# Reading a nanobody interface, one trial at a time

The target is the phenylacetic acid degradation protein from bacteria, possibly one domain of it.

Target sequence: MKLEEQIDQALATLLPGHLGIRIEKASPEEVVGSLIVEERLCTYGGILHGGSVMALADTLGGVGAFLNLPPDRRTSTVESKTNFVRAAKIGTKVTATSRLMNKGRTLTLWQTEVRDAEGNLLALVSQTQMVVPA

Starting nanobody, numbered sequentially along the chain: QVKLEESGGGLVQAGGSLRLSCAASGSISQYFSIGWFRQAPGKEREFVADIRIHDGTTYYADSVKGRFTIYRDNYKNTVYLQMNSLKPEDTAVYYCNAKGVFSIDDYWGQGTQVTVSS

Every structure and every effect on binding described here is computed, presumably a reasonable guess, and none has been measured.

## F32Y/D55N/F102L

The template is the best design so far, which for now is the starting nanobody. One edit falls in each of its binding loops. In CDR1, F32 gains a hydroxyl as tyrosine; in CDR2, D55 trades its charge for a neutral amide; in CDR3, F102 swaps its ring for leucine. Does the trio help?

It is a predicted gain, and all three edits carry forward. The binder's Y32 keeps the contacts F32 had, with L3, F66 and L67 of the target. Position 102 trades I7, A10, L11 and F66 for L11, V63 and F66. D55 had only grazed target P28, and N55 has no lasting contact. Elsewhere, R52 loses a hydrogen bond to the backbone of L67, and Y59 loses P70. Leucine's smaller side chain may suit this greasy patch better, but the three edits are not separated.

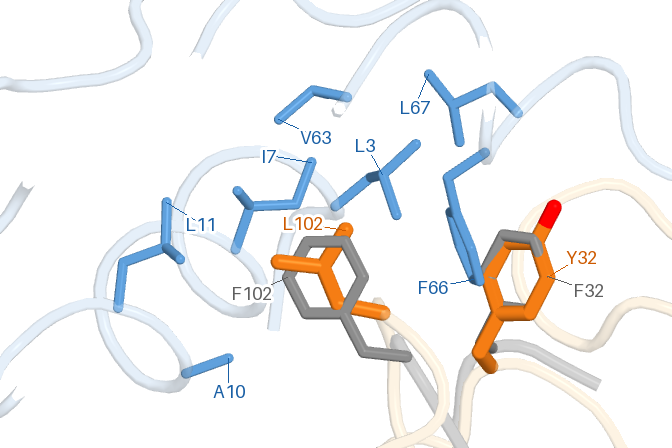
Close-up of F102L and F32Y near target residues L3, I7, A10, L11, V63, F66 and L67, with the old side chains gray, the new ones orange and the target blue. In every panel, a dashed line is a polar contact in that particular model; some don't hold up in repeat predictions, and the text doesn't count them.

## Y32L/D50T/V101I

What if Y32 gives up its ring for leucine, D50 in CDR2 becomes the uncharged threonine, and V101 in CDR3 grows by one carbon into isoleucine?

This variant scores far below the template, which stays as it was. L32 reaches only F66 of the target, where Y32 also met L3 and L67. T50 still touches P71, while I101 keeps Q6 and I7 but loses F66. The whole pose shifts: the binder's F37, R52 and K99 pick up new contacts, while Y59 lets go of P71 and I104 of A10. Losing the broad aromatic ring at 32 is a likely contributor, though not an isolated one.

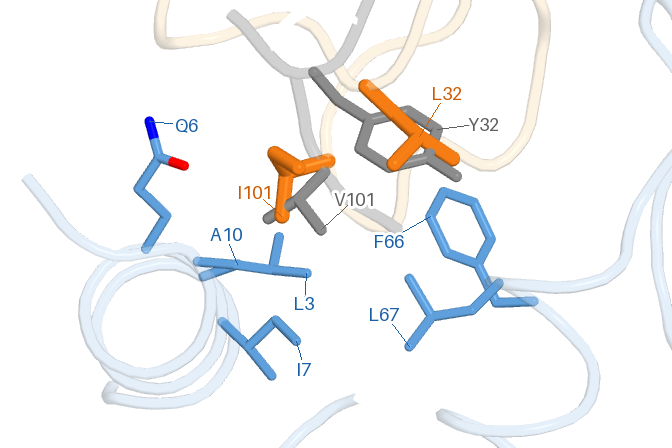
Close-up of V101I and Y32L near target residues L3, Q6, I7, A10, F66 and L67.

## Y32W/D50Y/S103M

Suppose all three side chains get bigger: Y32 becomes tryptophan, D50 tyrosine, and S103 in CDR3 methionine. Does more surface mean better binding?

The prediction is a large loss, so the template is unchanged. Yet the contacts look healthy. W32 still covers L3, F66 and L67, Y50 still meets P71, and M103 sits firmly against F66, which S103 only brushed. Nothing in this list explains the drop; crowding from the added bulk is one possibility.

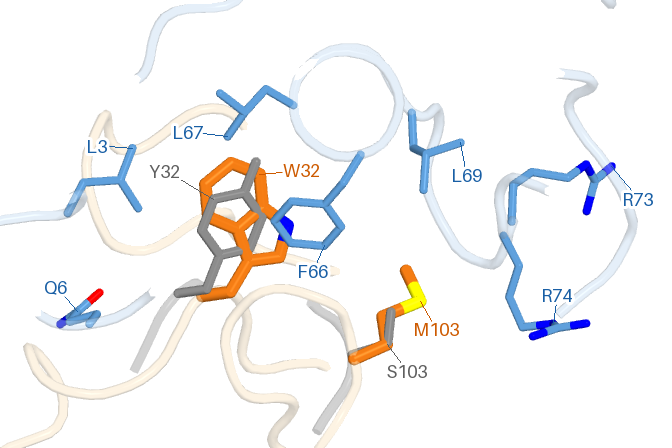
Close-up of Y32W and S103M near target residues L3, Q6, F66, L67, L69, R73 and R74.

## Y31L/Y59N/L102Y

Here Y31 in CDR1 becomes leucine, Y59 in CDR2 becomes asparagine, and L102 takes on a tyrosine ring. Would you keep this one?

It is expected to be a much weaker binder, and the template stands. L31 gains a hydrogen bond from its backbone to Q6 of the target, and N59 still touches P71. Y102 holds L11 and F66 but loses V63, and D50 drops its contact with P71. Tyrosine brings both bulk and a polar hydroxyl to an oily patch, which may be part of the trouble.

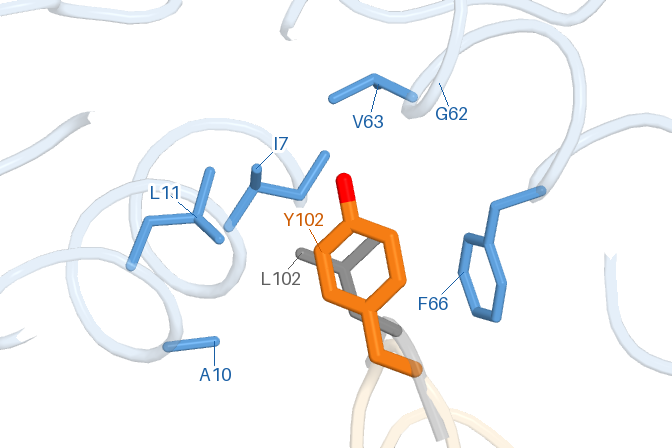
Close-up of L102Y near target residues I7, A10, L11, G62, V63 and F66.

## S29V/Y59P/L102R

How would the interface take valine for S29 in CDR1, proline for Y59, and a long, positively charged arginine for L102?

Binding is predicted to diminish greatly, and none of the edits is kept. In the template, S29 bonds through its backbone to Q6 of the target, Y59 rests on P71, and L102 meets L11, V63 and F66. For the variant, the model offers no placement it trusts, so there are no new contacts to compare. A charge set among oily residues is a plausible cause, but the other two edits may share the blame.

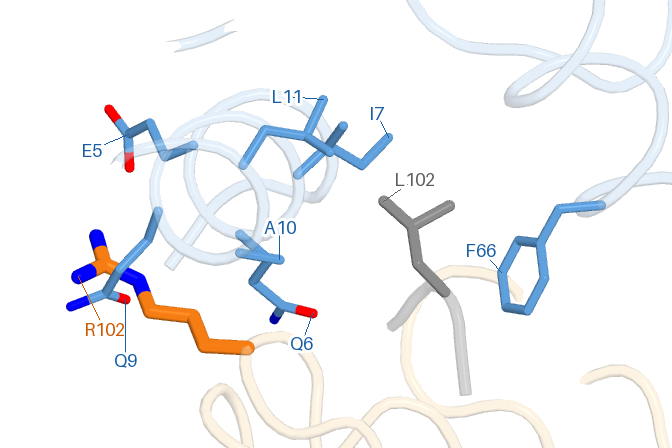
Close-up of L102R, laid onto the earlier design's pose, near target residues E5, Q6, I7, Q9, A10, L11 and F66.

## I28L/Y31F/I104D

Two of these edits are gentle: I28 becomes leucine and Y31 loses its hydroxyl as phenylalanine, both in CDR1. The third turns the greasy I104 of CDR3 into a charged aspartate. What does that add up to?

The variant scores level with the template, which is kept. Residue 28 has no lasting contact with the target before or after, and residue 31 just skims Q6 either way. I104 did touch A10, and D104 gives that up. That contact seems to be worth little, unless another edit hides its cost.

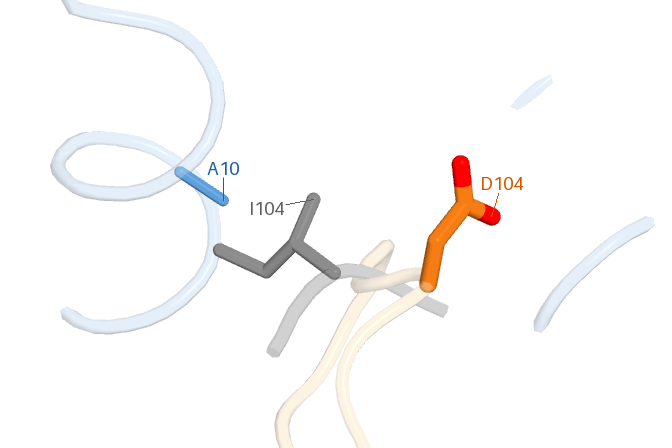
Close-up of I104D near target residue A10.

## H54D/L102D

Can the binder carry two new aspartates, one replacing H54 in CDR2 and one replacing L102 in CDR3?

This pair is expected to hurt badly, and the template remains. H54 had been resting on L3 of the target, and L102 on L11, V63 and F66. The variant's pose is too uncertain to show where either aspartate goes. Both replaced side chains faced oily residues, which offer little to a negative charge; that is the likely reason, though the two sites cannot be told apart.

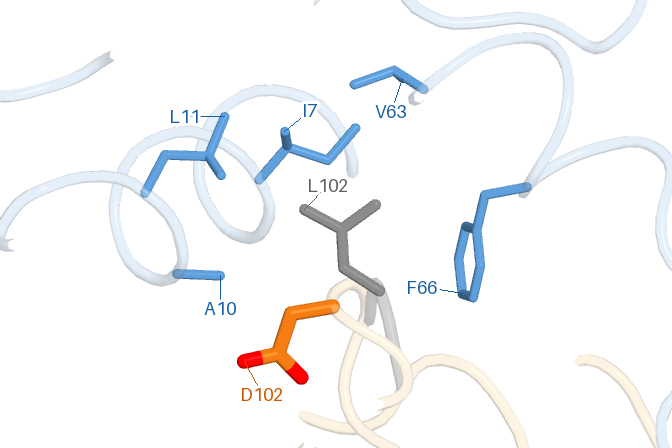
Close-up of L102D near target residues I7, A10, L11, V63 and F66.

## Y32A/R52L

Y32 is cut back to alanine, and R52 in CDR2 exchanges its charge for leucine's plain carbon chain. What goes with them?

A great deal, by the prediction: the variant falls far below the template, which is retained. Y32 had covered L3, F66 and L67 of the target, and the side chain of R52 had made a hydrogen bond to the backbone of L69. Alanine is too small to replace the ring, and leucine cannot form that bond. The new pose is not reliable enough to say which loss matters more.

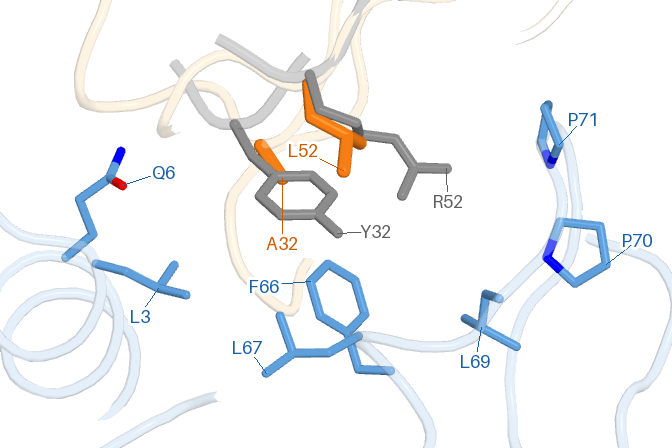
Close-up of Y32A and R52L near target residues L3, Q6, F66, L67, L69, P70 and P71.

## L102I/S103R

Isoleucine has the same atoms as leucine, only branched differently. Is it a fair substitute at 102, when S103 beside it also becomes arginine?

The pair is a large predicted loss, and the template holds. I102 keeps F66 of the target but loses L11 and V63. R103 finds no steady partner, where S103 had lightly touched F66, and the neighboring I104 comes away from A10. The change in side-chain shape may matter at 102, but the new charge next door clouds the reading.

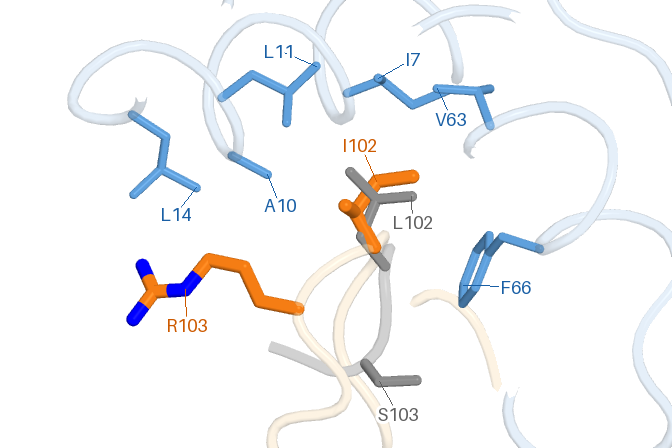
Close-up of L102I and S103R near target residues I7, A10, L11, L14, V63 and F66.

## Y32F/V101T

Now Y32 loses just its hydroxyl, returning to phenylalanine, while V101 becomes threonine, similar in size but more polar. Is so small a change felt?

It is: the variant is expected to be a weaker binder, though the drop is not among the large ones. The template stays. F32 keeps F66 and L67 of the target but not L3. T101 gains a hydrogen bond to Q6 and still touches I7, yet loses F66. L102 picks up A10 as I104 lets it go. Threonine's polarity may suit the greasy F66 less well than valine did.

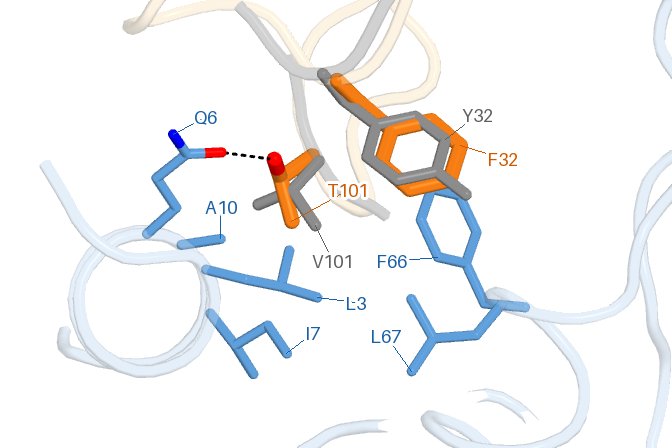
Close-up of V101T and Y32F near target residues L3, Q6, I7, A10, F66 and L67.

## S29R/V101L/S103G

This time S29 becomes a charged arginine, V101 grows into leucine, and S103 shrinks to glycine. Which way does the balance tip?

Far down: binding is predicted to diminish strongly, and the template is unchanged. The contacts hint at the reverse. R29 keeps the backbone hydrogen bond to the target's Q6, L101 holds Q6, I7 and F66 and adds L3, and G103 still brushes F66. The contacts do not account for the loss, a reminder that a longer list is not always a better interface.

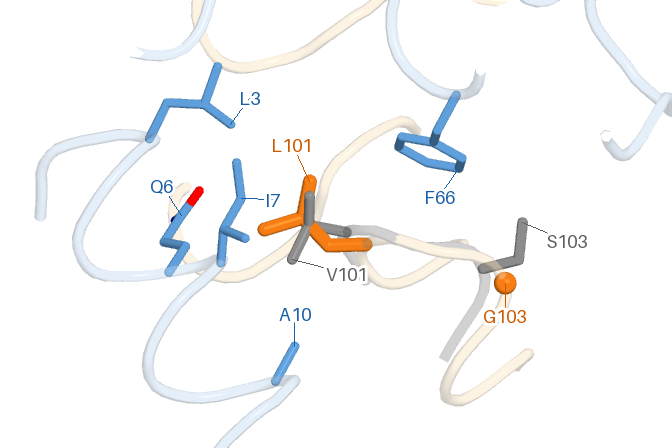
Close-up of V101L and S103G near target residues L3, Q6, I7, A10 and F66.

## Y32I/V101N/L102M

Y32 becomes isoleucine, V101 the polar asparagine, and L102 the longer, more flexible methionine. Can the interface absorb all three?

The computed answer is a large loss, with nothing carried forward. These residues had covered much of the target's oily surface: Y32 on L3, F66 and L67, V101 on Q6, I7 and F66, and L102 on L11, V63 and F66. The model cannot place the variant with confidence. A polar amide in place of valine is one likely weakness, but no edit is singled out.

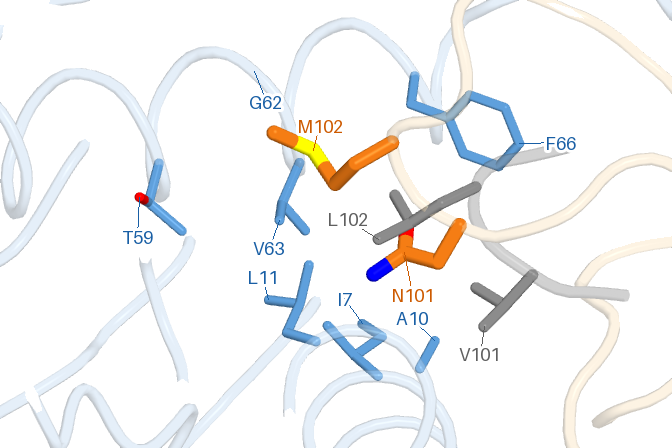
Close-up of L102M and V101N near target residues I7, A10, L11, T59, G62, V63 and F66.

## H54Y/I104D

H54 in CDR2 becomes the larger, aromatic tyrosine, and I104 in CDR3 becomes aspartate. Does the pair beat the template?

Yes, this is a predicted gain, and both edits join the template. Y54 keeps H54's contact with L3 of the target and adds L67. D104 gives up A10 and gains nothing steady. Since I104D made no difference in its earlier company, the larger ring at 54 is the likelier source of the gain, though H54Y is never tried alone.

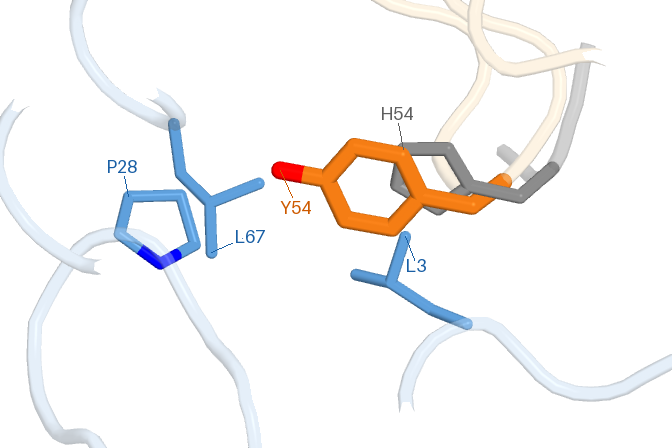
Close-up of H54Y near target residues L3, P28 and L67.

## S29E/Y59D

In the new template, two CDR positions turn acidic: S29 becomes glutamate and Y59 aspartate. What do the negative charges do?

They are expected to hurt, and the template keeps S29 and Y59. The side chain of S29 had bonded to the backbone of M1 on the target; E29 loses that, keeping only the backbone bond to Q6. D59 touches P71 but no longer P70. Nearby, D50 loses P71 and R52 its bond to the backbone of L69. A small, charged aspartate probably makes a poorer partner for prolines than a tyrosine ring.

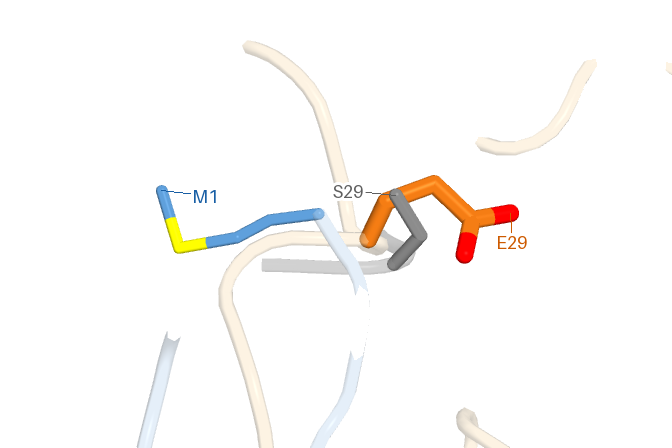
Close-up of S29E near target residue M1.

## Y32F/Y54H/D104R

Two positions step back to their starting residues, Y32 to phenylalanine and Y54 to histidine, while D104 flips its charge to arginine. Is anything lost?

The variant scores below the template, so all three edits are dropped. F32 holds F66 and L67 of the target and adds L3. R104 even gains a hydrogen bond to the backbone of A10. H54, however, keeps L3 and loses L67. The smaller ring at 54 may explain part of the loss, which the new contacts evidently do not offset.

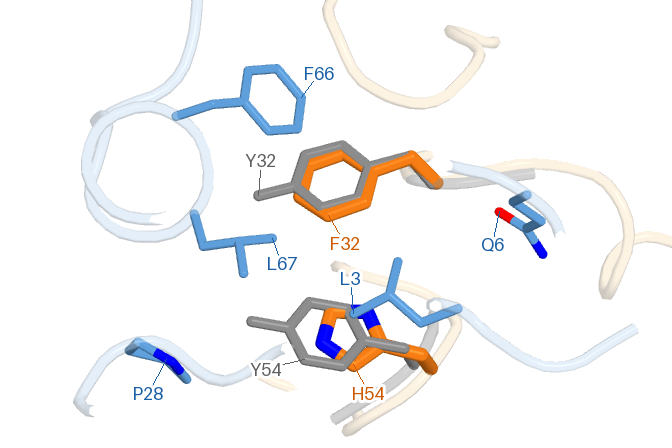
Close-up of Y32F and Y54H near target residues L3, Q6, P28, F66 and L67.

## Y32G/Y59I/L102A

What happens when Y32 is stripped to glycine, Y59 becomes isoleucine, and L102 shrinks to alanine?

A large predicted loss follows, and the template stands. Y32 had met F66 and L67 of the target, Y59 had met P70 and P71, and L102 had met L11 and F66. No trustworthy pose shows what remains. Removing so much greasy surface is a likely cause, shared among the edits in unknown proportions.

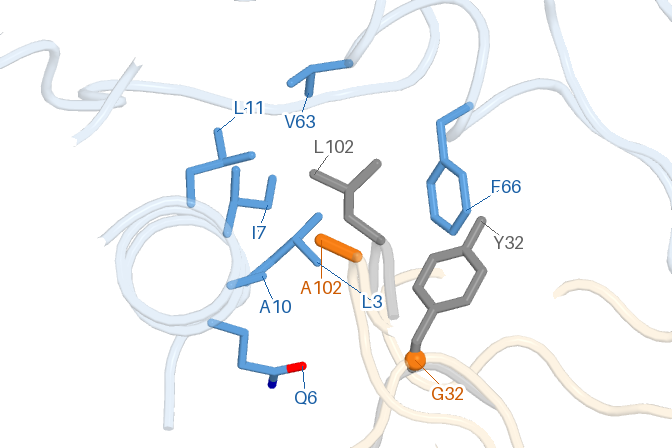
Close-up of L102A and Y32G, laid onto the earlier design's pose, near target residues L3, Q6, I7, A10, L11, V63 and F66.

## Y59P/L102I

Both replacements here are uncharged: proline for Y59 and isoleucine for L102. Is staying nonpolar enough?

Not by this prediction, which puts the variant far below the template. P59 keeps P71 of the target but loses P70, and D50 lets go of P71. I102 swaps L11 for V63 while holding F66. Proline lacks the broad ring that tyrosine offers, a probable part of the loss, with the share due to I102 left open.

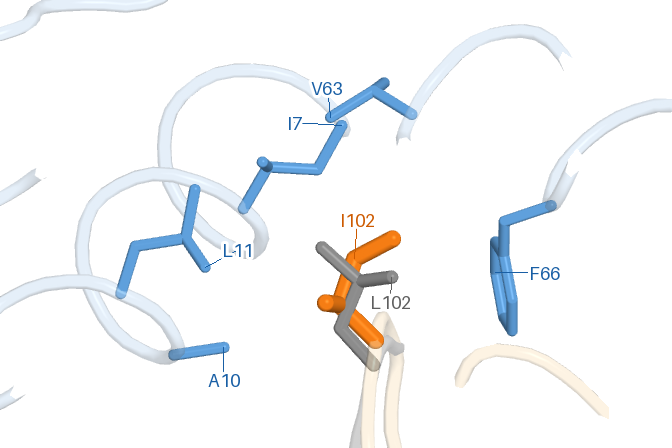
Close-up of L102I near target residues I7, A10, L11, V63 and F66.

## Y32I/D50T/L102Q

Finally, Y32 becomes isoleucine, D50 threonine, and L102 glutamine, close to leucine in size but polar. Does size alone carry position 102?

The variant is expected to be a far weaker binder, and the template is not changed. Y32 had rested on F66 and L67 of the target, D50 on P71, and L102 on L11 and F66. The variant's placement is too doubtful to compare. Glutamine's polar end is a poor match for oily neighbors, which may contribute alongside the other two edits.

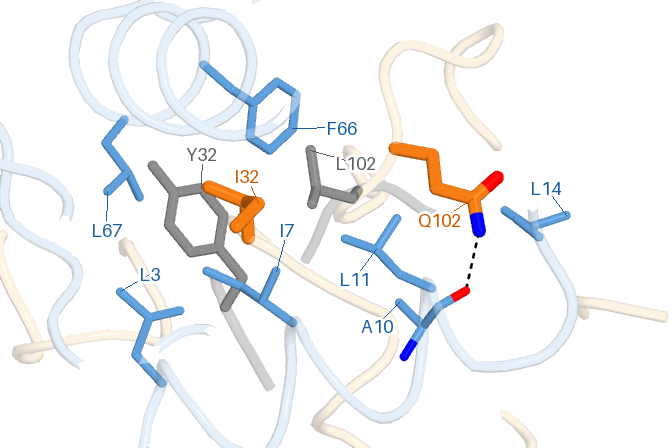
Close-up of L102Q and Y32I near target residues L3, I7, A10, L11, L14, F66 and L67.

## The best design

The overall best is the template with F32Y, D55N, H54Y, F102L and I104D. It is a large predicted gain over the starting nanobody.

Final sequence: QVKLEESGGGLVQAGGSLRLSCAASGSISQYYSIGWFRQAPGKEREFVADIRIYNGTTYYADSVKGRFTIYRDNYKNTVYLQMNSLKPEDTAVYYCNAKGVLSDDDYWGQGTQVTVSS

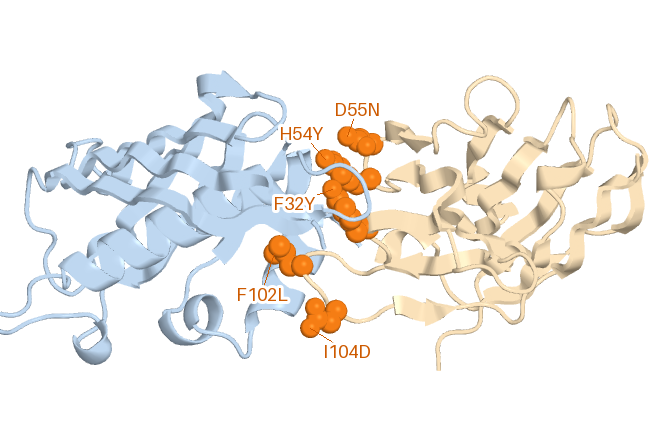
The whole final complex, with the target pale blue, the binder pale orange and the side chains that differ from the start shown as orange spheres.

## What this target wants from a binder

The predictions favor a mostly greasy, well-fitted surface against the target's L3, I7, L11, F66 and L67, with an edge resting on P70 and P71.

Position 102 carries much of it and favors leucine. Charged, polar, smaller, larger and differently branched replacements all come with large losses, though always alongside other edits. Position 32 favors tyrosine: phenylalanine comes with plain losses, and tryptophan, aliphatic residues, alanine and glycine with large ones. At 54, a tyrosine reaching L3 and L67 looks better than histidine, and aspartate looks poor. At 101, valine outlasts isoleucine, leucine, threonine and asparagine.

On the proline side, tyrosine is favored at 59, and no replacement tried there avoids a loss. Keeping D50 is the safer choice, as is keeping R52 for its bond to the target's backbone, though R52 is tested only once, together with Y32A. S29 and S103 are also best left alone, on evidence that is always mixed with other edits.

Position 104 is more forgiving: aspartate is tolerated there without touching the target. Above all, avoid putting charge or polarity against the oily patch, and do not assume that added bulk or extra contacts will mean stronger predicted binding.